The target is inorganic diphosphatase from Mesangiospermae.

Target sequence: MIIAFLPLRCTMKWNYGLLPQTWEDPSSANPEVEGAFGDNDPVDVVEIGSTSAKVGEVLRVKPLATLALIDEGQLDWKIIAVSLDDPRCSLVDDVHDIEKYFPATLTAISEFFRDYKIYDGIPGNKFGLGNKPANKDYAVKVIRETNEAWTKLVTRSIPAGELSLA

Starting minibinder sequence: QDLLERAGDLVFSERQGEALAEVINAHRAKGKSSKRTFLRKARELADLLPAEDQEAMAEAEAEEDEDRAAEILRPFLHRRFGILLKRQ

The predicted pose of the binder on its target:
Amino acid sequence: MIIAFLPLRCTMKWNYGLLPQTWEDPSSANPEVEGAFGDNDPVDVVEIGSTSAKVGEVLRVKPLATLALIDEGQLDWKIIAVSLDDPRCSLVDDVHDIEKYFPATLTAISEFFRDYKIYDGIPGNKFGLGNKPANKDYAVKVIRETNEAWTKLVTRSIPAGELSLA
Amino acid sequence: QDLLERAGDLVFSERQGEALAEVINAHRAKGKSSKRTFLRKARELADLLPAEDQEAMAEAEAEEDEDRAAEILRPFLHRRFGILLKRQ
């Protein structure tokens, strides 16, 4: 699976941004992640390749894993992905390949999202799914489900006259 | 296959893509400086709006009305890019 990624301005070590056309539905509880509700945002992506992305450049990336961040009580999926342009892209296909070709990177990402609000006086975040990254198949499932949620949201907001058969 | 292959239609130019990203960041931030940044970047996206919304955006910009500018952009960003501009 190849997905589009929109980098945002950030101070992170990695390229960070959003996955367009996704929605973490705040009315939907996820029983696999402690019944947490969505945070009403698009899904976020951490792109681990070596090249700094330009803000606003849409990049094609390969999803490798996902983190189920629980941030202030809300489910906030982080997709771990690699740019198709990174020379290691052909060498990694799943979560277990990340440690070999991007050593210590998953640990560093996990520690960043656990701790980044402590400076603001907020207790450290948690991760669902047993505090472990989930594999590529799980990440793809999350991407598909959140894209479906976005599709339903948009089609309910489109006036019937714009959908010739609606 | 490529679930979001249509994402190539999401951004027309590098300048528009940068403005989109900055509008999102400025709107999520709090404080008076974020409002000024938001209005400035919203202006850079105005050419993408329908004609009636372009006129409304110009009025909101002239009045420095961030809330009105956000309301104009919200349905557009959602329909065009799948981006949710939350109410504050």

Every structure here is a computed model, and every binding outcome is a prediction rather than a measurement.

Does G82T strengthen the binder's predicted binding to the target? No, it weakens it, and the starting design remains the incumbent. The binder's Gly82 sits in a loop, just brushing target Gln21, Thr22 and Trp150. The threonine variant cannot be placed reliably, so we can only suspect that this spot needs glycine's small size or backbone freedom.

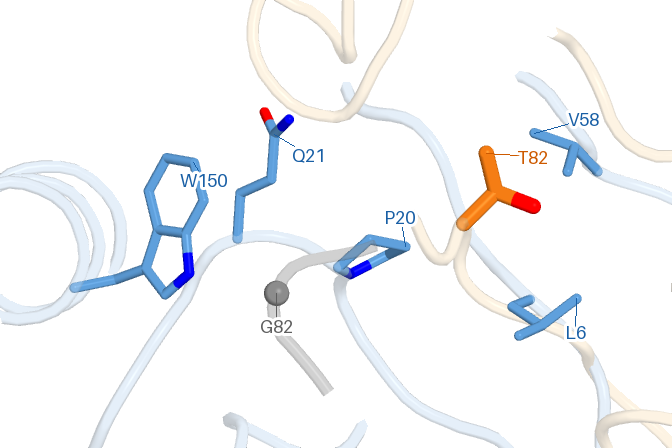
G82T laid onto the earlier pose, with the old residue gray, the new one orange, and target Leu6, Pro20, Gln21, Val58 and Trp150 blue. Only one of the repeated predictions is pictured each time, with dashes for its possible hydrogen bonds; the text counts only contacts that most of the models share.

Could A7P give the binder a tighter hold? Yes, the modelled hold is tighter, and this becomes the incumbent. In the binder's opening loop, Ala7 only grazes target Ala4 and Val58, whereas proline rests against Ala4. Its ring may also steady the loop, apparently outweighing a lost salt bridge between binder Arg28 and target Asp41.

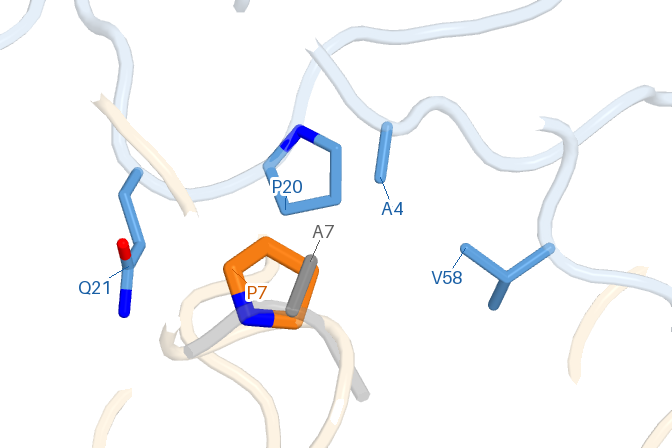
A7P with target Ala4, Pro20, Gln21 and Val58.

What do you think: do F81Q and L84M leave the target more firmly bound than the incumbent does? No, far less firmly, by prediction. Binder Phe81, in the fourth helix, lightly touches target Pro20, while Leu84 in the following loop nestles against target Trp23, Pro42 and Leu153. No dependable pose emerges for the variant. Disturbed nonpolar packing is plausible, but we cannot say which substitution is responsible.

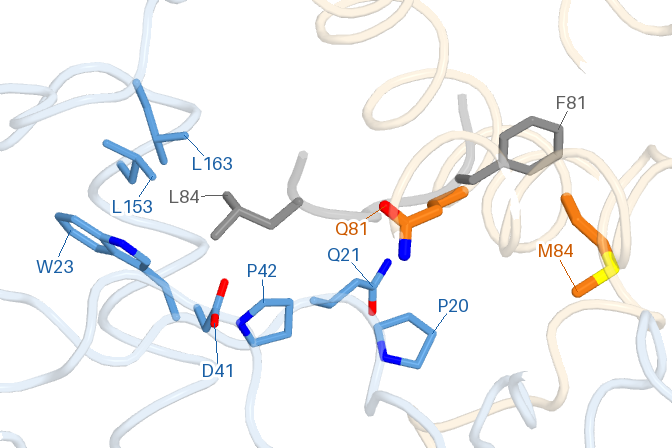
F81Q and L84M laid onto the earlier pose, near target Pro20, Trp23, Pro42 and Leu153.

Can we order H78T without worrying about losing binding? Yes, binding is predicted to improve, and we carry it forward. In the binder's fourth helix, His78 only skims target Trp150, Leu163 and Leu165; threonine settles against target Val154. A compact side chain with a methyl group may fit this nonpolar patch better. Elsewhere, binder Glu18 gains packing with target Val55, while binder Pro7 and Asn25 lose theirs with target Ala4 and Arg9, respectively.

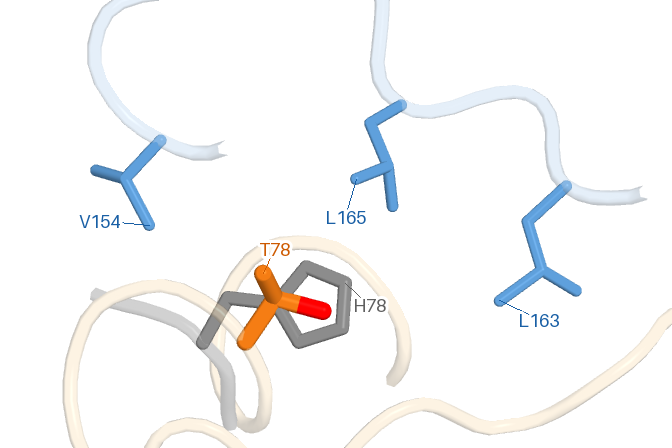
H78T with target Val154, Leu163 and Leu165.

Relative to the incumbent, would E18D be expected to raise or lower binding? Lower it, most likely. Glu18, in the binder's first helix, lies against target Val55, but aspartate scarcely reaches Val55 or Gly56. The charge is unchanged, so the shorter side chain may be the trouble, despite a new contact between binder Leu3 and target Gln21.

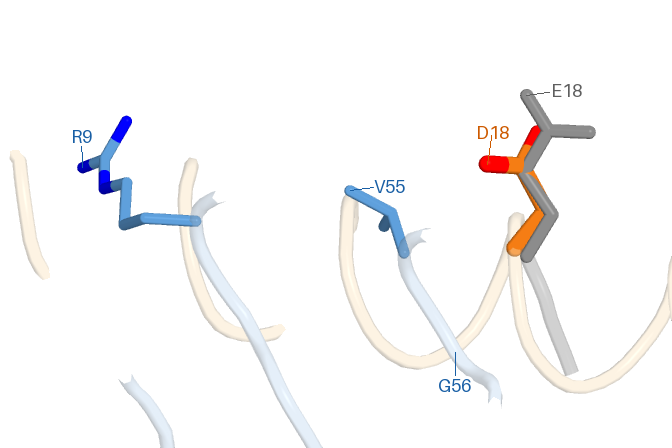
E18D with target Arg9, Val55 and Gly56.

Do R6F and F12P together strengthen binding? Yes, predicted binding is stronger, giving us a new incumbent. In the binder's opening loop, Arg6 hardly meets target Gln21, and Phe12 hardly meets target Gly56 and Val58. Now Phe6 covers target Pro20 and Val58, and Pro12 also leans on Val58, matching nonpolar surfaces.

The pose shifts too: binder Asp2 and Leu4 form backbone hydrogen bonds with target Ile2, and binder Leu3 packs against that residue. This step alone cannot divide the credit between the substitutions.

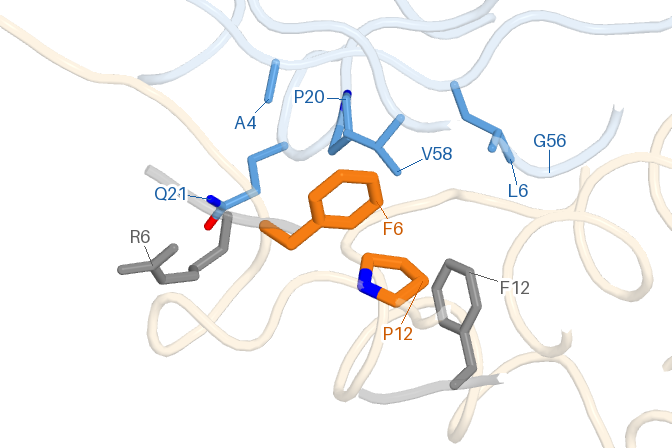
R6F and F12P with target Ala4, Leu6, Pro20, Gln21, Gly56 and Val58.

Could Q1F with E22P tighten the hold? No, the computed hold is far looser. At the binder's tip, Phe1 trades glutamine's contact with target Ile2 for Met1 and Ile143. In the first helix, Pro22 gives up glutamate's salt bridge to target Arg9, and may distort the helix because proline lacks a backbone NH. That helix gains some packing, but the opening loop loses its backbone hydrogen bonds to target Ile2 and Ala4. Either substitution could be at fault.

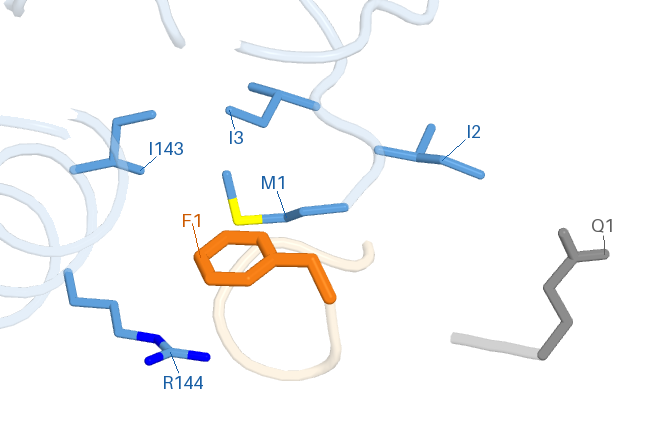
Q1F, with the old binder laid onto the new pose, near target Met1, Ile2 and Ile143.

I'm curious whether you expect R80Q to leave the target more firmly bound. The prediction is no, far less firmly. Arg80, in the binder's fourth helix, has no lasting target contact, while Gln80 makes a backbone hydrogen bond with target Gln21. However, binder Leu4 loses its backbone bond to target Ile2, and binder Glu5 and Ile83 come away from target Ala4 and Pro20. Arginine may support the pose indirectly; its own contacts do not explain so large a drop.

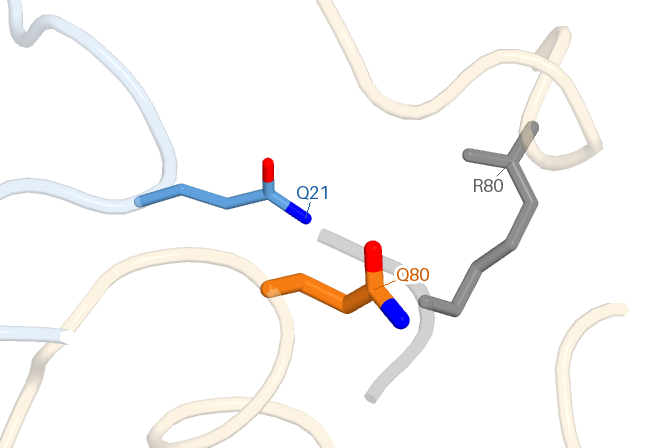
R80Q, with the old binder laid onto the new pose, beside target Gln21.

Can we order L4F, E14Y, A21I and G82E together without risking binding? No, predicted binding drops sharply, and the variant has no trustworthy pose. In the incumbent, Leu4 bonds to the backbone of target Ile2 and Ala4 and touches Asn147. On the binder's first helix, Glu14 grazes target Lys54 and Gly56, and Ala21 meets target Leu6. Binder Gly82 shares a backbone hydrogen bond with target Gln21. Every replacement is bulkier, so crowding is possible, and losing Gly82 echoes the first step, but no single cause is isolated.

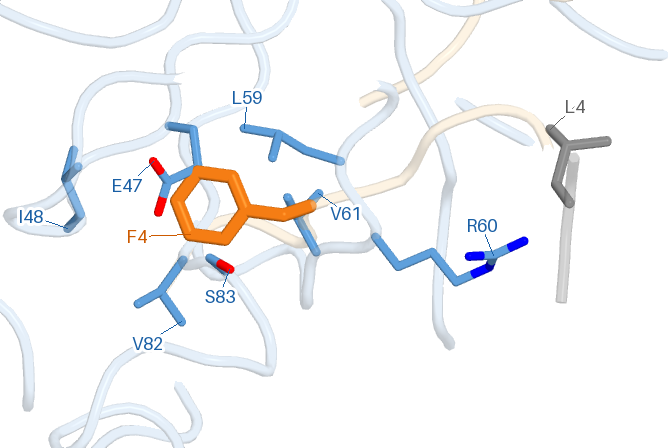
L4F laid onto the earlier pose, with target residues including Glu47, Ile48, Leu59 and Arg60.

Against the present incumbent, should we expect E18D to raise or lower binding? Lower it again, the prediction says. This time glutamate and aspartate alike only brush target Val55 and Gly56, and binder Glu5 loses its packing with target Ala4. Reach alone therefore cannot explain both results. Aspartate's poorer tendency to form helices would fit both, though that is an inference.

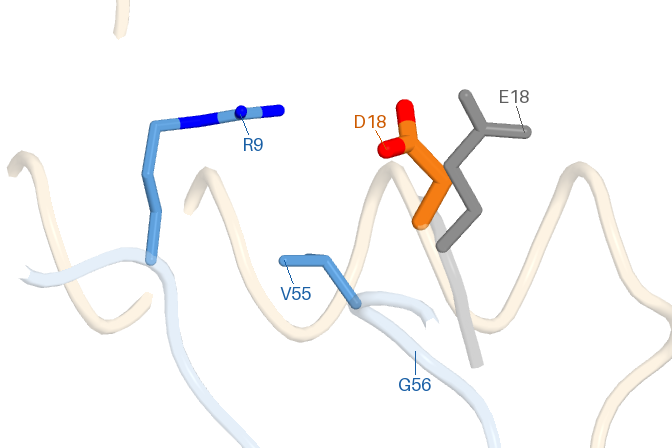
E18D beside target Arg9, Val55 and Gly56.

Does pairing L4D with E5R strengthen binding? No, predicted binding stays about the same, so the incumbent stands. Binder Asp4 merely grazes target Ala4, losing leucine's backbone bonds and its contact with target Asn147. Binder Arg5 keeps a backbone hydrogen bond to target Gln21, but not glutamate's packing with target Ala4 or salt bridge to Arg60. Binder Asp2 and Leu3 also release target Ile2. The contacts do not explain why these losses cost so little.

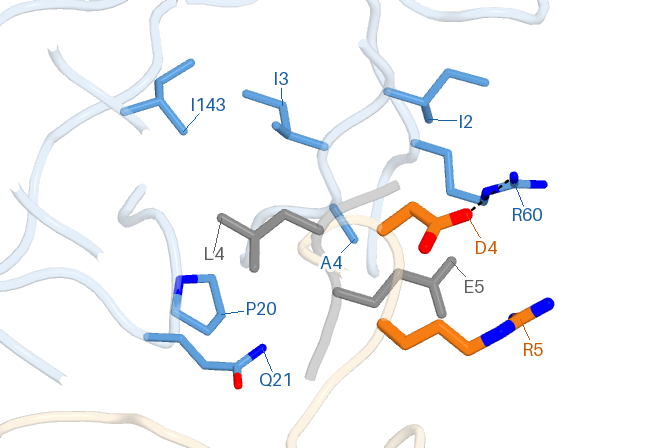
L4D and E5R with target Ile2, Ala4, Gln21 and Arg60.

Could F6R give a tighter hold? No, a looser one is predicted. Restoring arginine removes the binder's aromatic contact with target Pro20 and Val58 and puts nothing stable in its place. Binder residues 2 to 4 also lose their backbone bonds and packing with target Ile2. Because Pro12 stays, this step shows that Phe6 contributes in its own right.

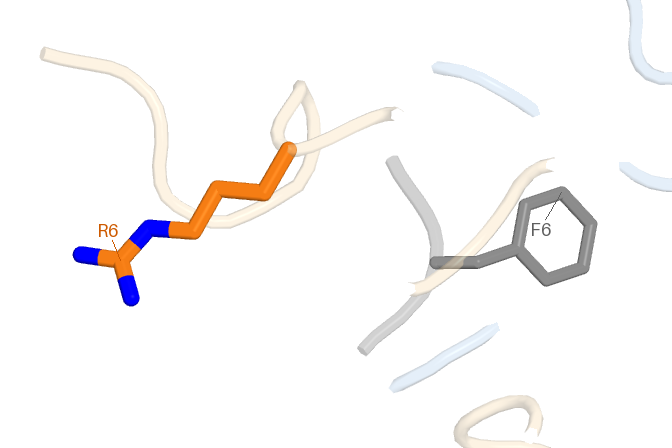
F6R, with the old binder laid onto the new pose and no target residue near enough to draw.

Would you say F6Q leaves the target more firmly bound than the incumbent does? No, less firmly in the model. Glutamine likewise finds no steady partner in place of target Pro20 and Val58, and the same contacts with target Ile2 disappear. Since a neutral polar residue also falls short, the missing nonpolar ring seems a better explanation than arginine's charge.

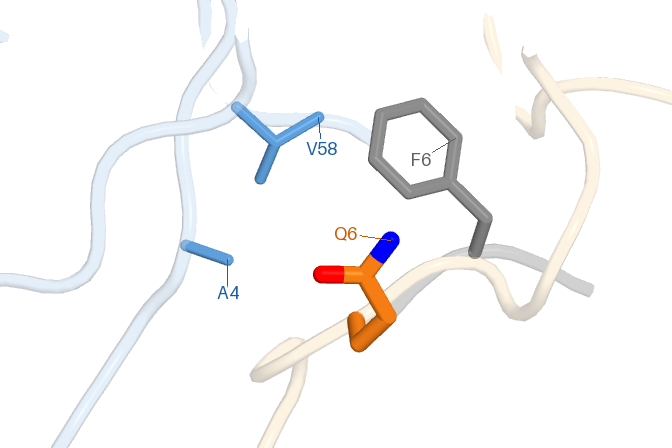
F6Q, with the old binder laid onto the new pose, near target Ala4 and Val58.

Can we order D2W, F6T, P12G and A21D together and count on keeping binding? No, it is predicted to fall steeply, and the pose becomes uncertain. The incumbent's Asp2 has a backbone bond to target Ile2 and a salt bridge to Arg144. Its Phe6 and Pro12 cover target Val58, and its Ala21 meets target Leu6. Stripping nonpolar packing, loosening the loop and putting a charge beside leucine could all hurt, but their effects cannot be separated.

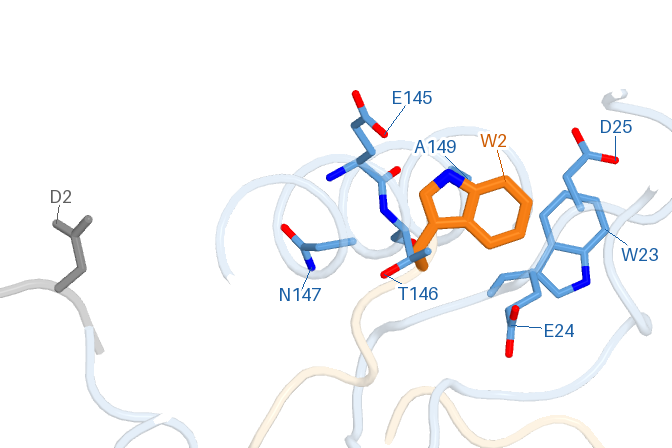
D2W laid onto the earlier pose, with target residues including Trp23, Glu24, Thr146 and Asn147.

Relative to the incumbent, would V11W be expected to raise or lower binding? Most likely lower it. Val11, in the binder's opening loop, already touches target Val58; tryptophan adds target Ala4, and binder Leu4 gains target Leu19 and Ile143. Yet binder Glu5 loses its packing with Ala4, and binder Asp2 and Leu4 lose their backbone bonds to target Ile2. The large ring may win its contact by displacing its neighbours.

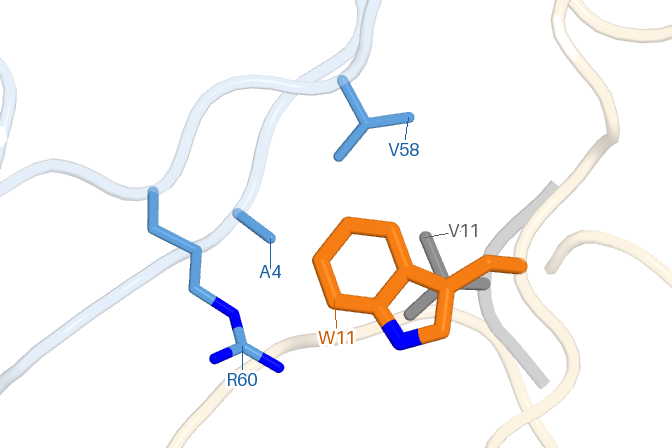
V11W with target Ala4, Val58 and Arg60.

Do E5R, E18V, S34D and E61D together strengthen binding? Yes, computed binding improves, and all are kept. Binder Arg5 retains the backbone hydrogen bond to target Gln21, but loses packing with Ala4 and faces target Arg60 with a like charge instead of a salt bridge. Binder Val18, like glutamate, only skims target Val55 and Gly56. Positions 34 and 61, in the binder's second and third helices, make no persistent target contact before or after.

Elsewhere, binder Leu4 gains target Leu19 and Ile143, and binder Thr78 gains target Trp150. Binder Asp2 and Leu4 lose their backbone bonds to target Ile2, and binder Glu22 its salt bridge to target Arg9. Added packing may compensate, but V11W brings the same Leu4 gains and fares worse, so the contacts leave this result partly unexplained, and no one substitution earns the credit.

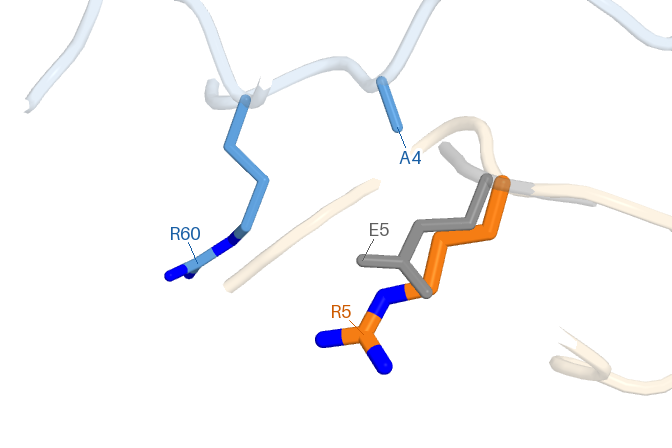
E5R with target Ala4 and Arg60.

This design is the best overall, with predicted binding far better than at the start. It carries E5R, R6F, A7P, F12P, E18V, S34D, E61D and H78T.

Final sequence: QDLLRFPGDLVPSERQGVALAEVINAHRAKGKSDKRTFLRKARELADLLPAEDQEAMAEADAEEDEDRAAEILRPFLTRRFGILLKRQ

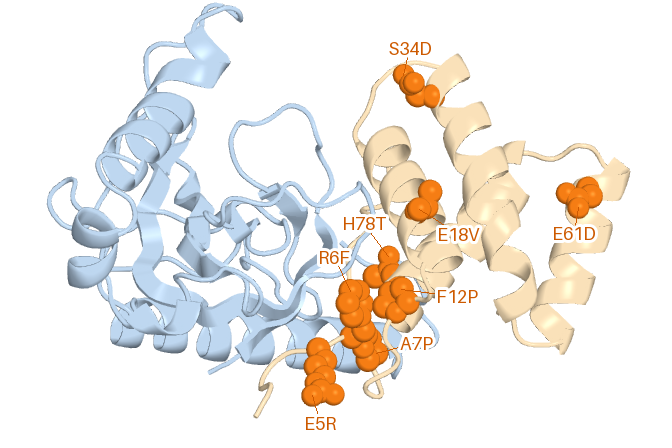
The whole final complex, with the target pale blue, the binder pale orange, and side chains that differ from the start as orange spheres.

So what does this target want? The predictions favor an opening loop that pairs with the target's backbone and covers its nonpolar surface. Binder Leu3 and Leu4 hydrogen-bond to target Ile2 and Ala4, Phe6 covers target Pro20 and Val58, Pro7 meets target Gln21, and Val11 and Pro12 join in at Val58. Here, the aromatic ring at 6 and proline at 7 have the clearest individual support.

Further along, they favor compact Thr78 against target Trp150 and Leu165, with the binder's Arg80 and Gly82 preserved. Binder Leu20, Ile24, Ile83 and Leu84 supply nonpolar packing, and Arg28 and Lys86 offer positive charge to target Asp41, though none of these is tested alone. The predictions argue against arginine or glutamine at binder position 6, tryptophan at 11, aspartate at 18, glutamine at 80 and a larger residue at 82, and they suggest caution with proline inside the first helix.